# Nanobody edits at the surface of YcgR

The target is the flagellar brake protein YcgR from Thauera aminoaromatica.

Target sequence: MAELSTPSPASPAPLDGGRGDELEKFTLRGARQILQLLQDLITHRGLITAHTGGGHSFMTAVLKVDEERGRVVLDPSPDPQANRRALAAPRLTCVTQLDGIRIQFPLVGLGEGQDKGRPALFAPLPAEMLRLQRREFYRLQVPLAHELSCLLKAEDLARKPVEVSARVIDIGAGGVAVVVPTGAAEFVIGGTLPACRLALPDGEPIELDLEVRNLNRQTQRNGTEQLRVGLRFAALPRAADTRIQRYIFKTERALNAKARGGL

Starting nanobody, numbered sequentially rather than by an antibody scheme: QVQLVESGGGMVQPGGSLRLSCAASGFTFSSYAMSWVRRAPGKGPEWVSTISPLGGSTSYADSVKGRFTISRDNAKNTLYLQMNSLKPEDTALYYCARDLDYWESGRFDIWGQGTQVTVSS

Modelled complex:
Amino acid sequence: MAELSTPSPASPAPLDGGRGDELEKFTLRGARQILQLLQDLITHRGLITAHTGGGHSFMTAVLKVDEERGRVVLDPSPDPQANRRALAAPRLTCVTQLDGIRIQFPLVGLGEGQDKGRPALFAPLPAEMLRLQRREFYRLQVPLAHELSCLLKAEDLARKPVEVSARVIDIGAGGVAVVVPTGAAEFVIGGTLPACRLALPDGEPIELDLEVRNLNRQTQRNGTEQLRVGLRFAALPRAADTRIQRYIFKTERALNAKARGGL
Amino acid sequence: QVQLVESGGGMVQPGGSLRLSCAASGFTFSSYAMSWVRRAPGKGPEWVSTISPLGGSTSYADSVKGRFTISRDNAKNTLYLQMNSLKPEDTALYYCARDLDYWESGRFDIWGQGTQVTVSS
């Protein structure tokens, strides 16, 4: 059987757990809300990407909710290895969309079984589900040609003030990710960087306060080390939010118009 | 416009094999369970087999278990039925059907025109 050779879109990645405080207000924990949202997924036939860890995922769907037994029934993968990874995983992170709203939920205690001779995967109902508007989860990958930068007002190793111009690699409604050379400044998770300046292409830089949310060291092929810094907008004025959303929308439209069939 | 178009039928001797195909268009194929249903001369419709939306779960009527294999290729929007060890009683018009509810018995809303399978010496 010949397979289609056209490229597939990348599966959506789960949201970073380090954003837990920001996401709490969008988290459903009521049993009735969870059941209704799962039923909406069934009714709309939502396709789900189930992440098993280690960069692995498989496509599934909620086939039904068994309210009496308190469990969800999932479509197994036709790939037995994907099923084995799912059953071995301590949890699945399920990601899907419903009418442009992103839905993310954990499943723990996944099991394999049959109902009336039909194989399926089973799990207890999730204890929580995230329900997010697109703007709350989307991160634009910033094109290199835009040379988007953020001037960070940070401290060096001697706790003296230092200004670092950092390249912005992604941007969303809640923050940015930047790269800086290792050692350019000291960053502490939870630390606040006041009065930073985000340079967008279409106007004056935006002054904003940033909070460090995550740090990842990266080594380039030439041995040069850099630091990826995840930064949350601590308090974002409405005018700044509007400019950021406009940049994201305009850039996304331009990227989509070029068609991604190139490299 | 939702369409299901079956092909691959024909005449075959007992013990032979055929592979049926069903080309789907006009809807998101991978969101639906799919079924094969057959109608023998002078009889009503008989459910043959069902496959889950992403293909991980299959089921068969007792009369065809071990001889028939349902499969799908969601990238090509195509449903298949591999029929082996064919018997004269398998002679029927075979329909591809869109199944609205994999678990709650077949509720079929869209059908193809059917493809004839004839098993005779």

All structures and binding effects described here come from computation rather than experiment.

## L54→T, S57→E, T58→Y and Y102→D

Together, L54→T, S57→E, T58→Y and Y102→D are computed to be highly unfavorable. In the starting binder, L54 of CDR2 rests against target M59 and T60, and S57 hydrogen-bonds to the backbone of target P119, which T58 only grazes. Y102 of CDR3 lies against target R118. The mutant cannot be placed reliably, so its contacts are unknown. Trading a leucine and an aromatic ring for smaller polar groups may remove useful packing, but no single edit can be blamed. The starting design remains the current lead.

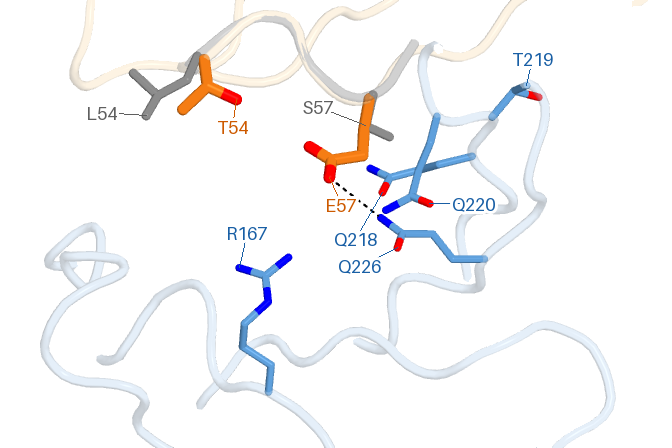
S57→E and L54→T near target R167, Q218, T219, Q220 and Q226, with the earlier binder overlaid on the mutant's pose, old side chains in gray, new ones in orange and target residues in blue. These views use one predicted model apiece and draw its polar contacts as dashes; the text goes by what most predictions agree on, which may be fewer bonds.

## T50→Y and R107→T

The modelled interaction gets weaker with T50→Y and R107→T. Binder T50 hardly reaches target R118, whereas the larger tyrosine packs against it. Position 107 has no lasting contact in either form. Elsewhere, binder Y102 gains target L63, but S59 leaves target R118 and W103 loses target L63 and V73. The tryptophan's lost hydrophobic packing may outweigh what the new ring adds, and neither edit is kept.

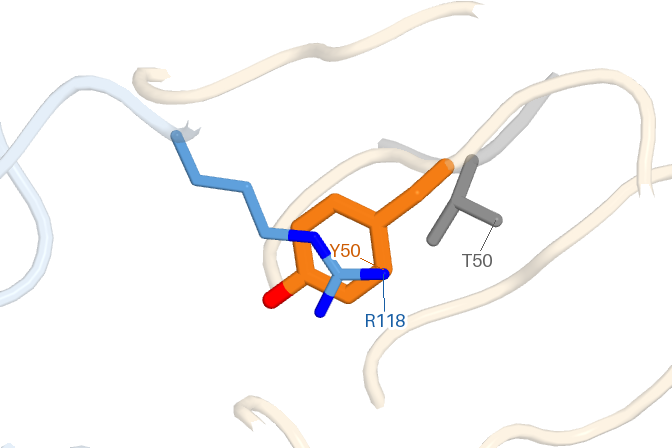
T50→Y beside target R118.

## S31→T, D101→H, E104→D and R107→T

The mutant carrying S31→T, D101→H, E104→D and R107→T is computed to be slightly favorable. In CDR1, T31 keeps the serine's contact with target R45 and also reaches target L47, a suitable neighbor for its extra methyl group. In CDR3, D104 brushes target R118 and Y102 gains target L63, while positions 101 and 107 still have no steady partner. The added nonpolar contact could explain the small gain, although no edit is isolated. All four pass into the current lead.

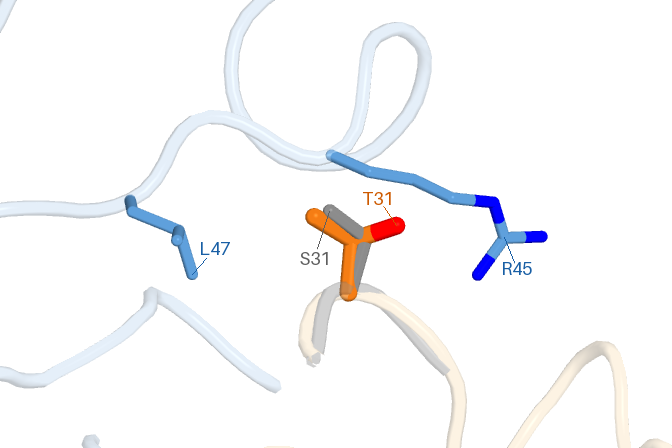
S31→T with target R45 and L47.

## T31→D, G56→D, S59→Y and L100→Q

With T31→D, G56→D, S59→Y and L100→Q, the modelled interaction gets much weaker, and no dependable pose emerges. In the current lead, T31 lies on target R45 and L47, S59 hydrogen-bonds to target R118, and the backbone of L100 bonds to target R45. Binder G56 sits just off the target loop from D75 to P78. An aspartate there could crowd the loop and repel D75, though the other edits may also contribute. The mutant is discarded.

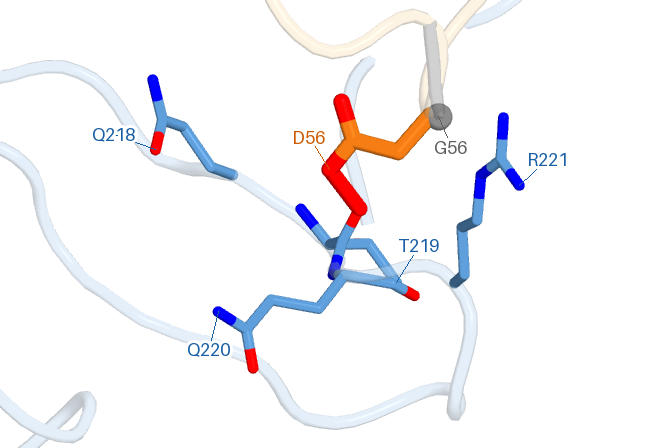
G56→D near target Q218, T219, Q220 and R221, with the earlier binder overlaid on the mutant's pose.

## S57→Y and H101→D

Pairing S57→Y with H101→D is computed to be strongly unfavorable. The binder's small S57 fits against target P76 and P119 and hydrogen-bonds to the P119 backbone, while H101 has no stable partner. The mutant's placement is uncertain, but a tyrosine would plausibly be too long to preserve the serine's bond and too bulky to fit beside the prolines. The current lead stands.

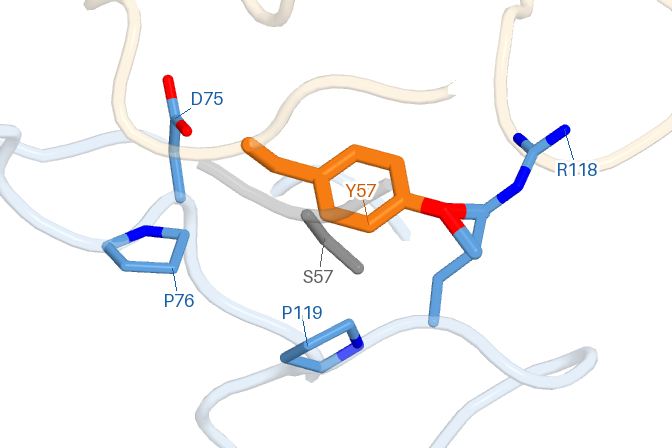
S57→Y among target D75, P76, R118 and P119.

## A33→G and H101→D

A33→G and H101→D weaken the modelled interaction and are not retained. Neither position holds the target steadily before or after, yet the binder shifts. Its P53 comes off target L63 and Y102 stops packing against target R118, although W103 gains a backbone hydrogen bond to that arginine. Glycine may loosen CDR1, but the contacts do not reveal which edit drives the movement.

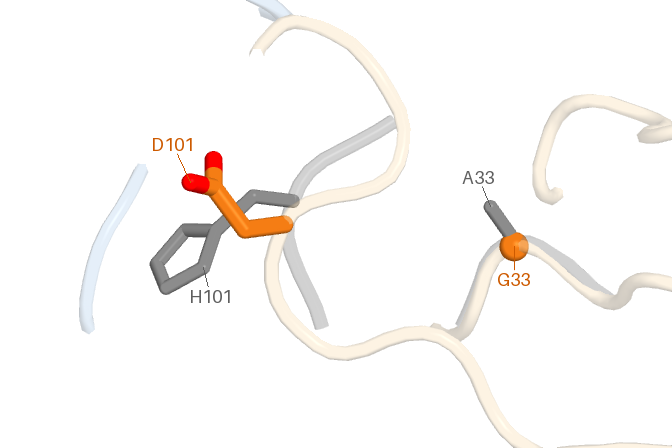
H101→D and A33→G, with no target residue close enough to draw.

## S35→H, T50→Y, H101→D and T107→R

The modelled interaction gets stronger when S35→H, T50→Y, H101→D and T107→R are combined. Binder Y50 packs against target R118, which the threonine only skimmed, and an aromatic face suits arginine's flat guanidinium group. H35 lightly touches the same residue, D101 grazes target R45, and R107 has no steady contact. Binder Y102 gives up target R118 and gains target I42 and R45, while the T31 backbone bonds to R45.

Both T50→Y and H101→D appear in earlier unfavorable mutants, so their value may depend on the surrounding sequence. This mutant becomes the current lead, with positions 101 and 107 back at their starting identities.

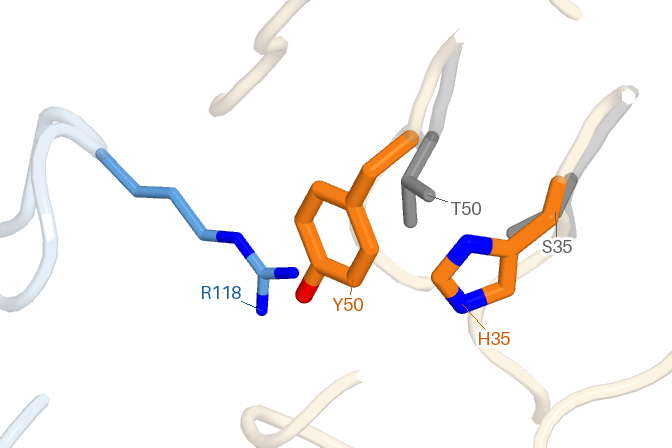
T50→Y and S35→H around target R118.

## Y32→E, Y50→D, L54→M and S57→F

The set Y32→E, Y50→D, L54→M and S57→F is computed to be very unfavorable and yields no trustworthy pose. It removes the binder rings that lie against target R45 and R118, alters the leucine resting on target L47, M59 and T60, and deletes the hydroxyl that bonds to the target's P119 backbone. Offering acids to the arginines is not enough to rescue the combination. A ring at position 57 again accompanies a large loss, consistent with limited room there, and the current lead is unchanged.

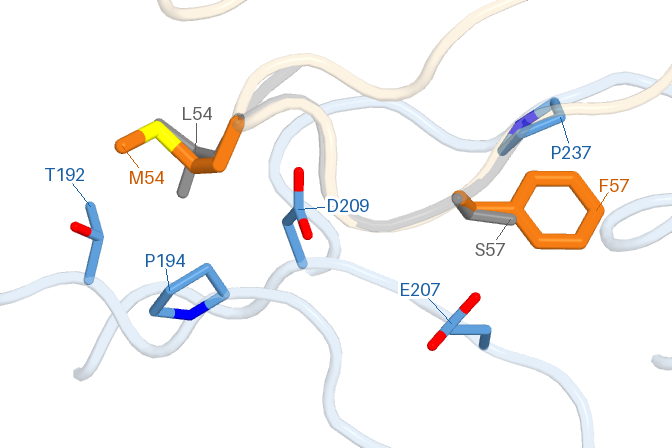
L54→M and S57→F near target T192, P194, E207, D209 and P237, with the earlier binder overlaid on the mutant's pose.

## H35→S, S52→A and S59→D

After H35→S, S52→A and S59→D, the modelled interaction is far weaker. In the current lead, H35 and S59 make only glancing contact around target R118, but S52 hydrogen-bonds to target D75. Alanine has no hydroxyl to offer that carboxylate, which makes S52→A the likeliest cause, although the mutant's structure is too uncertain to confirm it. The edits are set aside.

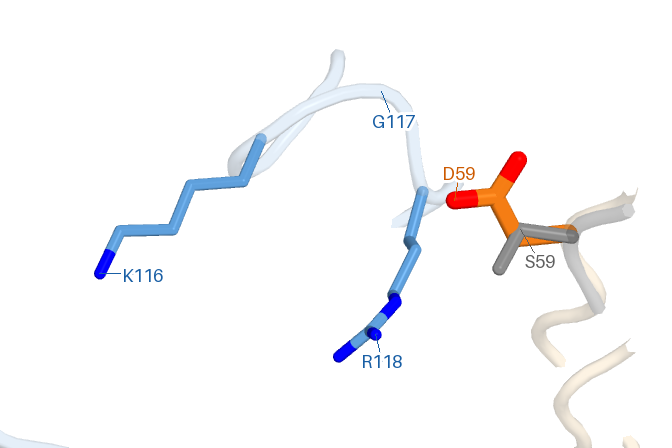
S59→D beside target K116, G117 and R118.

## H35→S, T58→I, S59→D and Y102→L

Combining H35→S, T58→I, S59→D and Y102→L is computed to be favorable. Binder D59 turns a marginal contact into packing and a salt bridge with target R118. L102 retains the tyrosine's hydrophobic partners, target I42 and L63, while giving up R45 and V62. Binder S35 has no steady contact, and I58, like the threonine, only grazes target P119. The G56 backbone gains a hydrogen bond to target D75, whereas T31 loses its bond to target R45 and D104 its salt bridge to target K116.

Because H35→S and S59→D are tolerated here, suspicion for the previous loss falls more firmly on S52→A. All four edits enter the current lead.

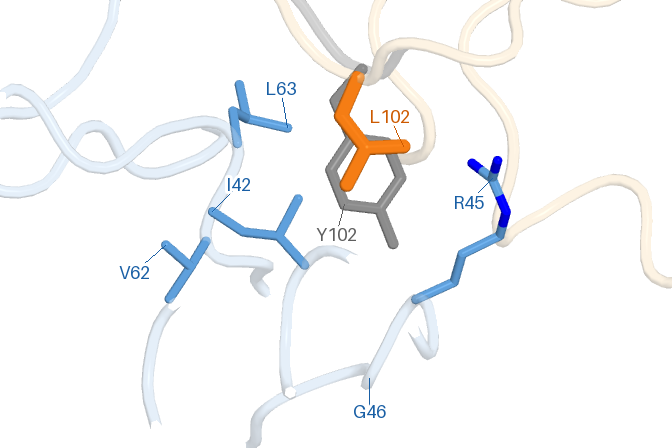
Y102→L with target I42, R45, G46, V62 and L63.

## R107→K

On its own, R107→K is computed to be about neutral. Both side chains are positive, and neither engages the target persistently. Binder L102 picks up target R45, while W103 loses target D115 and D104 stops packing against target K64. These changes appear to cancel or matter little, and the current lead keeps its arginine.

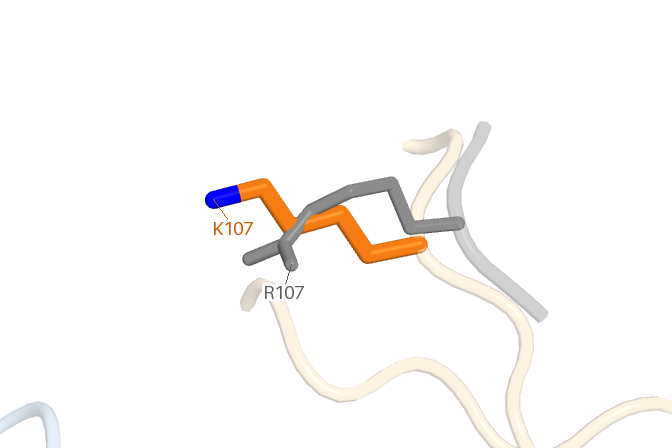
R107→K, with no target residue within drawing range.

## A33→Q and I58→T

The modelled interaction weakens with A33→Q and I58→T. Binder position 33 still lacks a stable contact, and position 58 still skims target P119. The G56 backbone loses its bond to target D75, while T31 regains its bond to target R45 and D104 its bridge to target K116. The D75 bond may be the more valuable, but the edited side chains offer no direct explanation. Neither edit is carried forward.

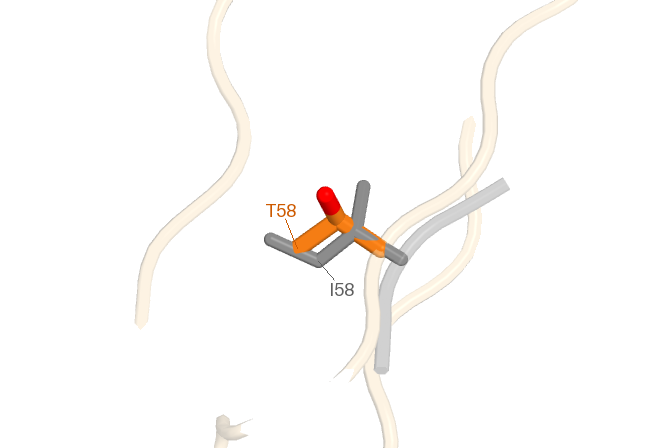
I58→T, shown without target residues.

## S105→D

The single edit S105→D is computed to be highly unfavorable, leaving the binder without a reliable pose. In the current lead, S105 of CDR3 hydrogen-bonds to target R118. Aspartate might seem a natural partner for arginine, but it is larger than serine, cannot donate a side-chain hydrogen bond and is costly to bury. It also adds negative charge next to binder D104. Any of these could underlie the loss, and serine stays.

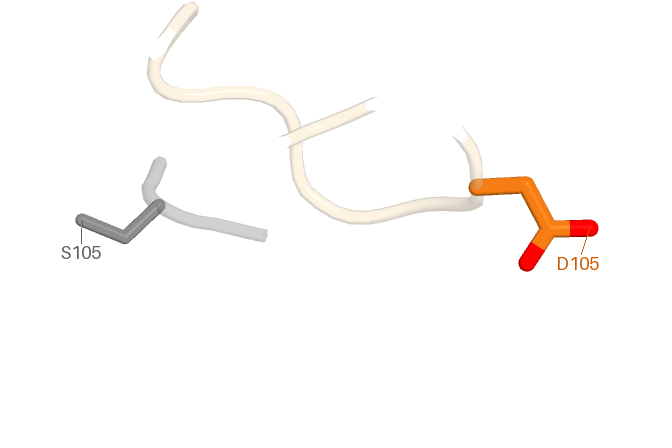
S105→D, with the earlier binder overlaid on the mutant's pose and no target residue near enough to draw.

## T28→D and I58→T

T28→D and I58→T make the modelled interaction slightly weaker. Binder position 28 has no lasting contact either way, and position 58 remains at the fringe of target P119. Binder D104, however, now lies close to target D115, and repulsion between the acids could account for the small penalty. The current lead is retained.

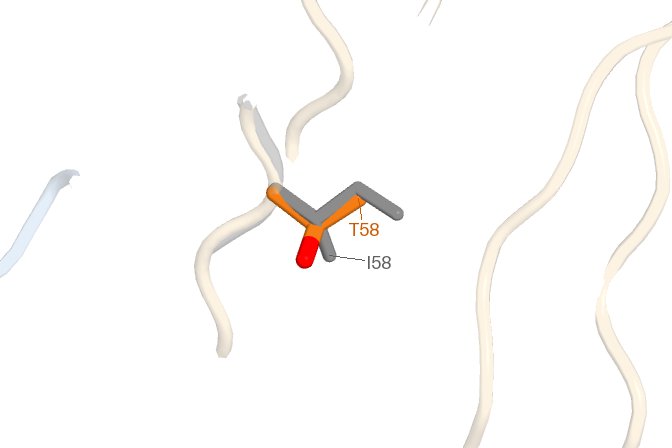
The binder's I58→T edit in close-up.

## A33→S and I58→T

A much weaker modelled interaction follows from A33→S and I58→T, and the mutant, which has no convincing pose, is dropped. The old contacts do not explain this, since A33 has no steady partner and I58 only brushes target P119. I58→T also occurs in the preceding, mildly affected mutant, which points toward position 33. Glycine, glutamine and serine there all accompany losses, so alanine may support the shape of the binding loops.

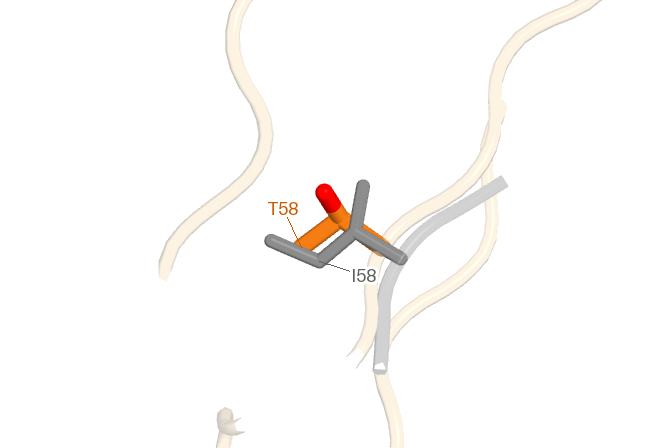
I58→T, with no target residue near enough to appear.

## S30→R, S105→T and R107→K

S30→R, S105→T and R107→K together are computed to be favorable. Binder R30 packs against target L47, which serine scarcely reached, plausibly using the nonpolar stretch of its long side chain. T105 preserves the hydrogen bond to target R118 and, unlike aspartate, remains a neutral hydroxyl residue. K107 has no steady contact, and W103 loses its hydrogen bond to target D115. Since R107→K alone is about neutral, the gain probably involves position 30, position 105 or both. The mutant becomes the current lead.

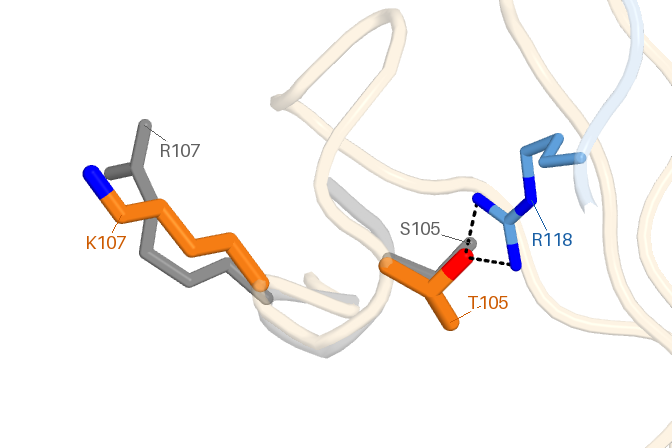
S105→T and R107→K with target R118.

## I58→K and L100→I

With I58→K and L100→I, the modelled interaction is essentially unchanged. Binder K58 touches target P119 as lightly as isoleucine does. Position 100 bonds to target R45 through its backbone, which leucine and isoleucine supply alike, and this may explain the tolerance. Neither edit is adopted.

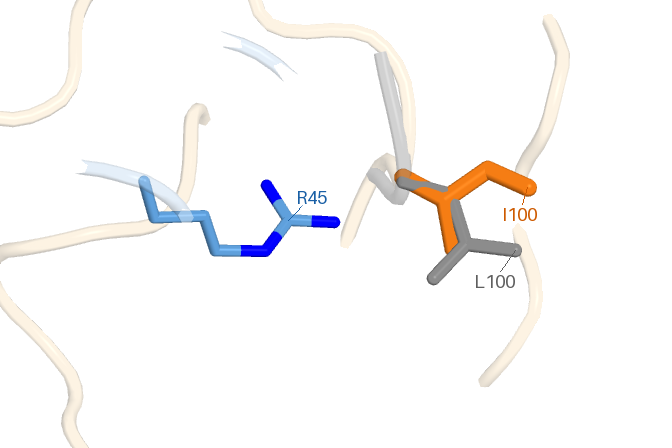
L100→I beside target R45.

## The final design and what YcgR asks of a binder

The best design overall is the one produced by S30→R, S105→T and R107→K, and its modelled interaction is far stronger than that of the starting nanobody, with a confidently predicted interface. It also carries S31→T, T50→Y, T58→I, S59→D, Y102→L and E104→D.

Final sequence: QVQLVESGGGMVQPGGSLRLSCAASGFTFRTYAMSWVRRAPGKGPEWVSYISPLGGSIDYADSVKGRFTISRDNAKNTLYLQMNSLKPEDTALYYCARDLDLWDTGKFDIWGQGTQVTVSS

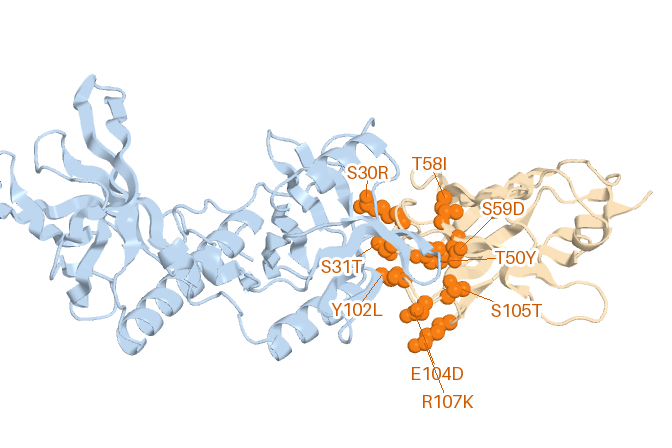
The whole final complex, with YcgR in pale blue, the nanobody in pale orange and side chains that differ from the start as orange spheres.

The predictions favor a binder that surrounds target R118 with an aromatic ring at position 50, an acid at 59 and a small neutral hydroxyl at 105. They also favor nonpolar packing, with binder L102 on target I42 and L63, P53 on target L63, W103 across target L63, K64, V73, R118 and A120, and L54 on target L47, M59 and T60. In CDR1, R30, T31 and Y32 cover target L47 and R45, while binder D104 supplies an acid for target K64. Small residues suit the middle of CDR2, where S52 and the G56 backbone bond to target D75 and S57 bonds to the backbone of target P119.

The clearest edit to avoid is aspartate at binder position 105. Evidence from combined edits also argues against removing the hydroxyl at 52, placing bulky or acidic residues at 56 or 57, and replacing A33. The models are more forgiving of conservative exchanges at positions 100 and 107, where the contact is made by the backbone or is absent.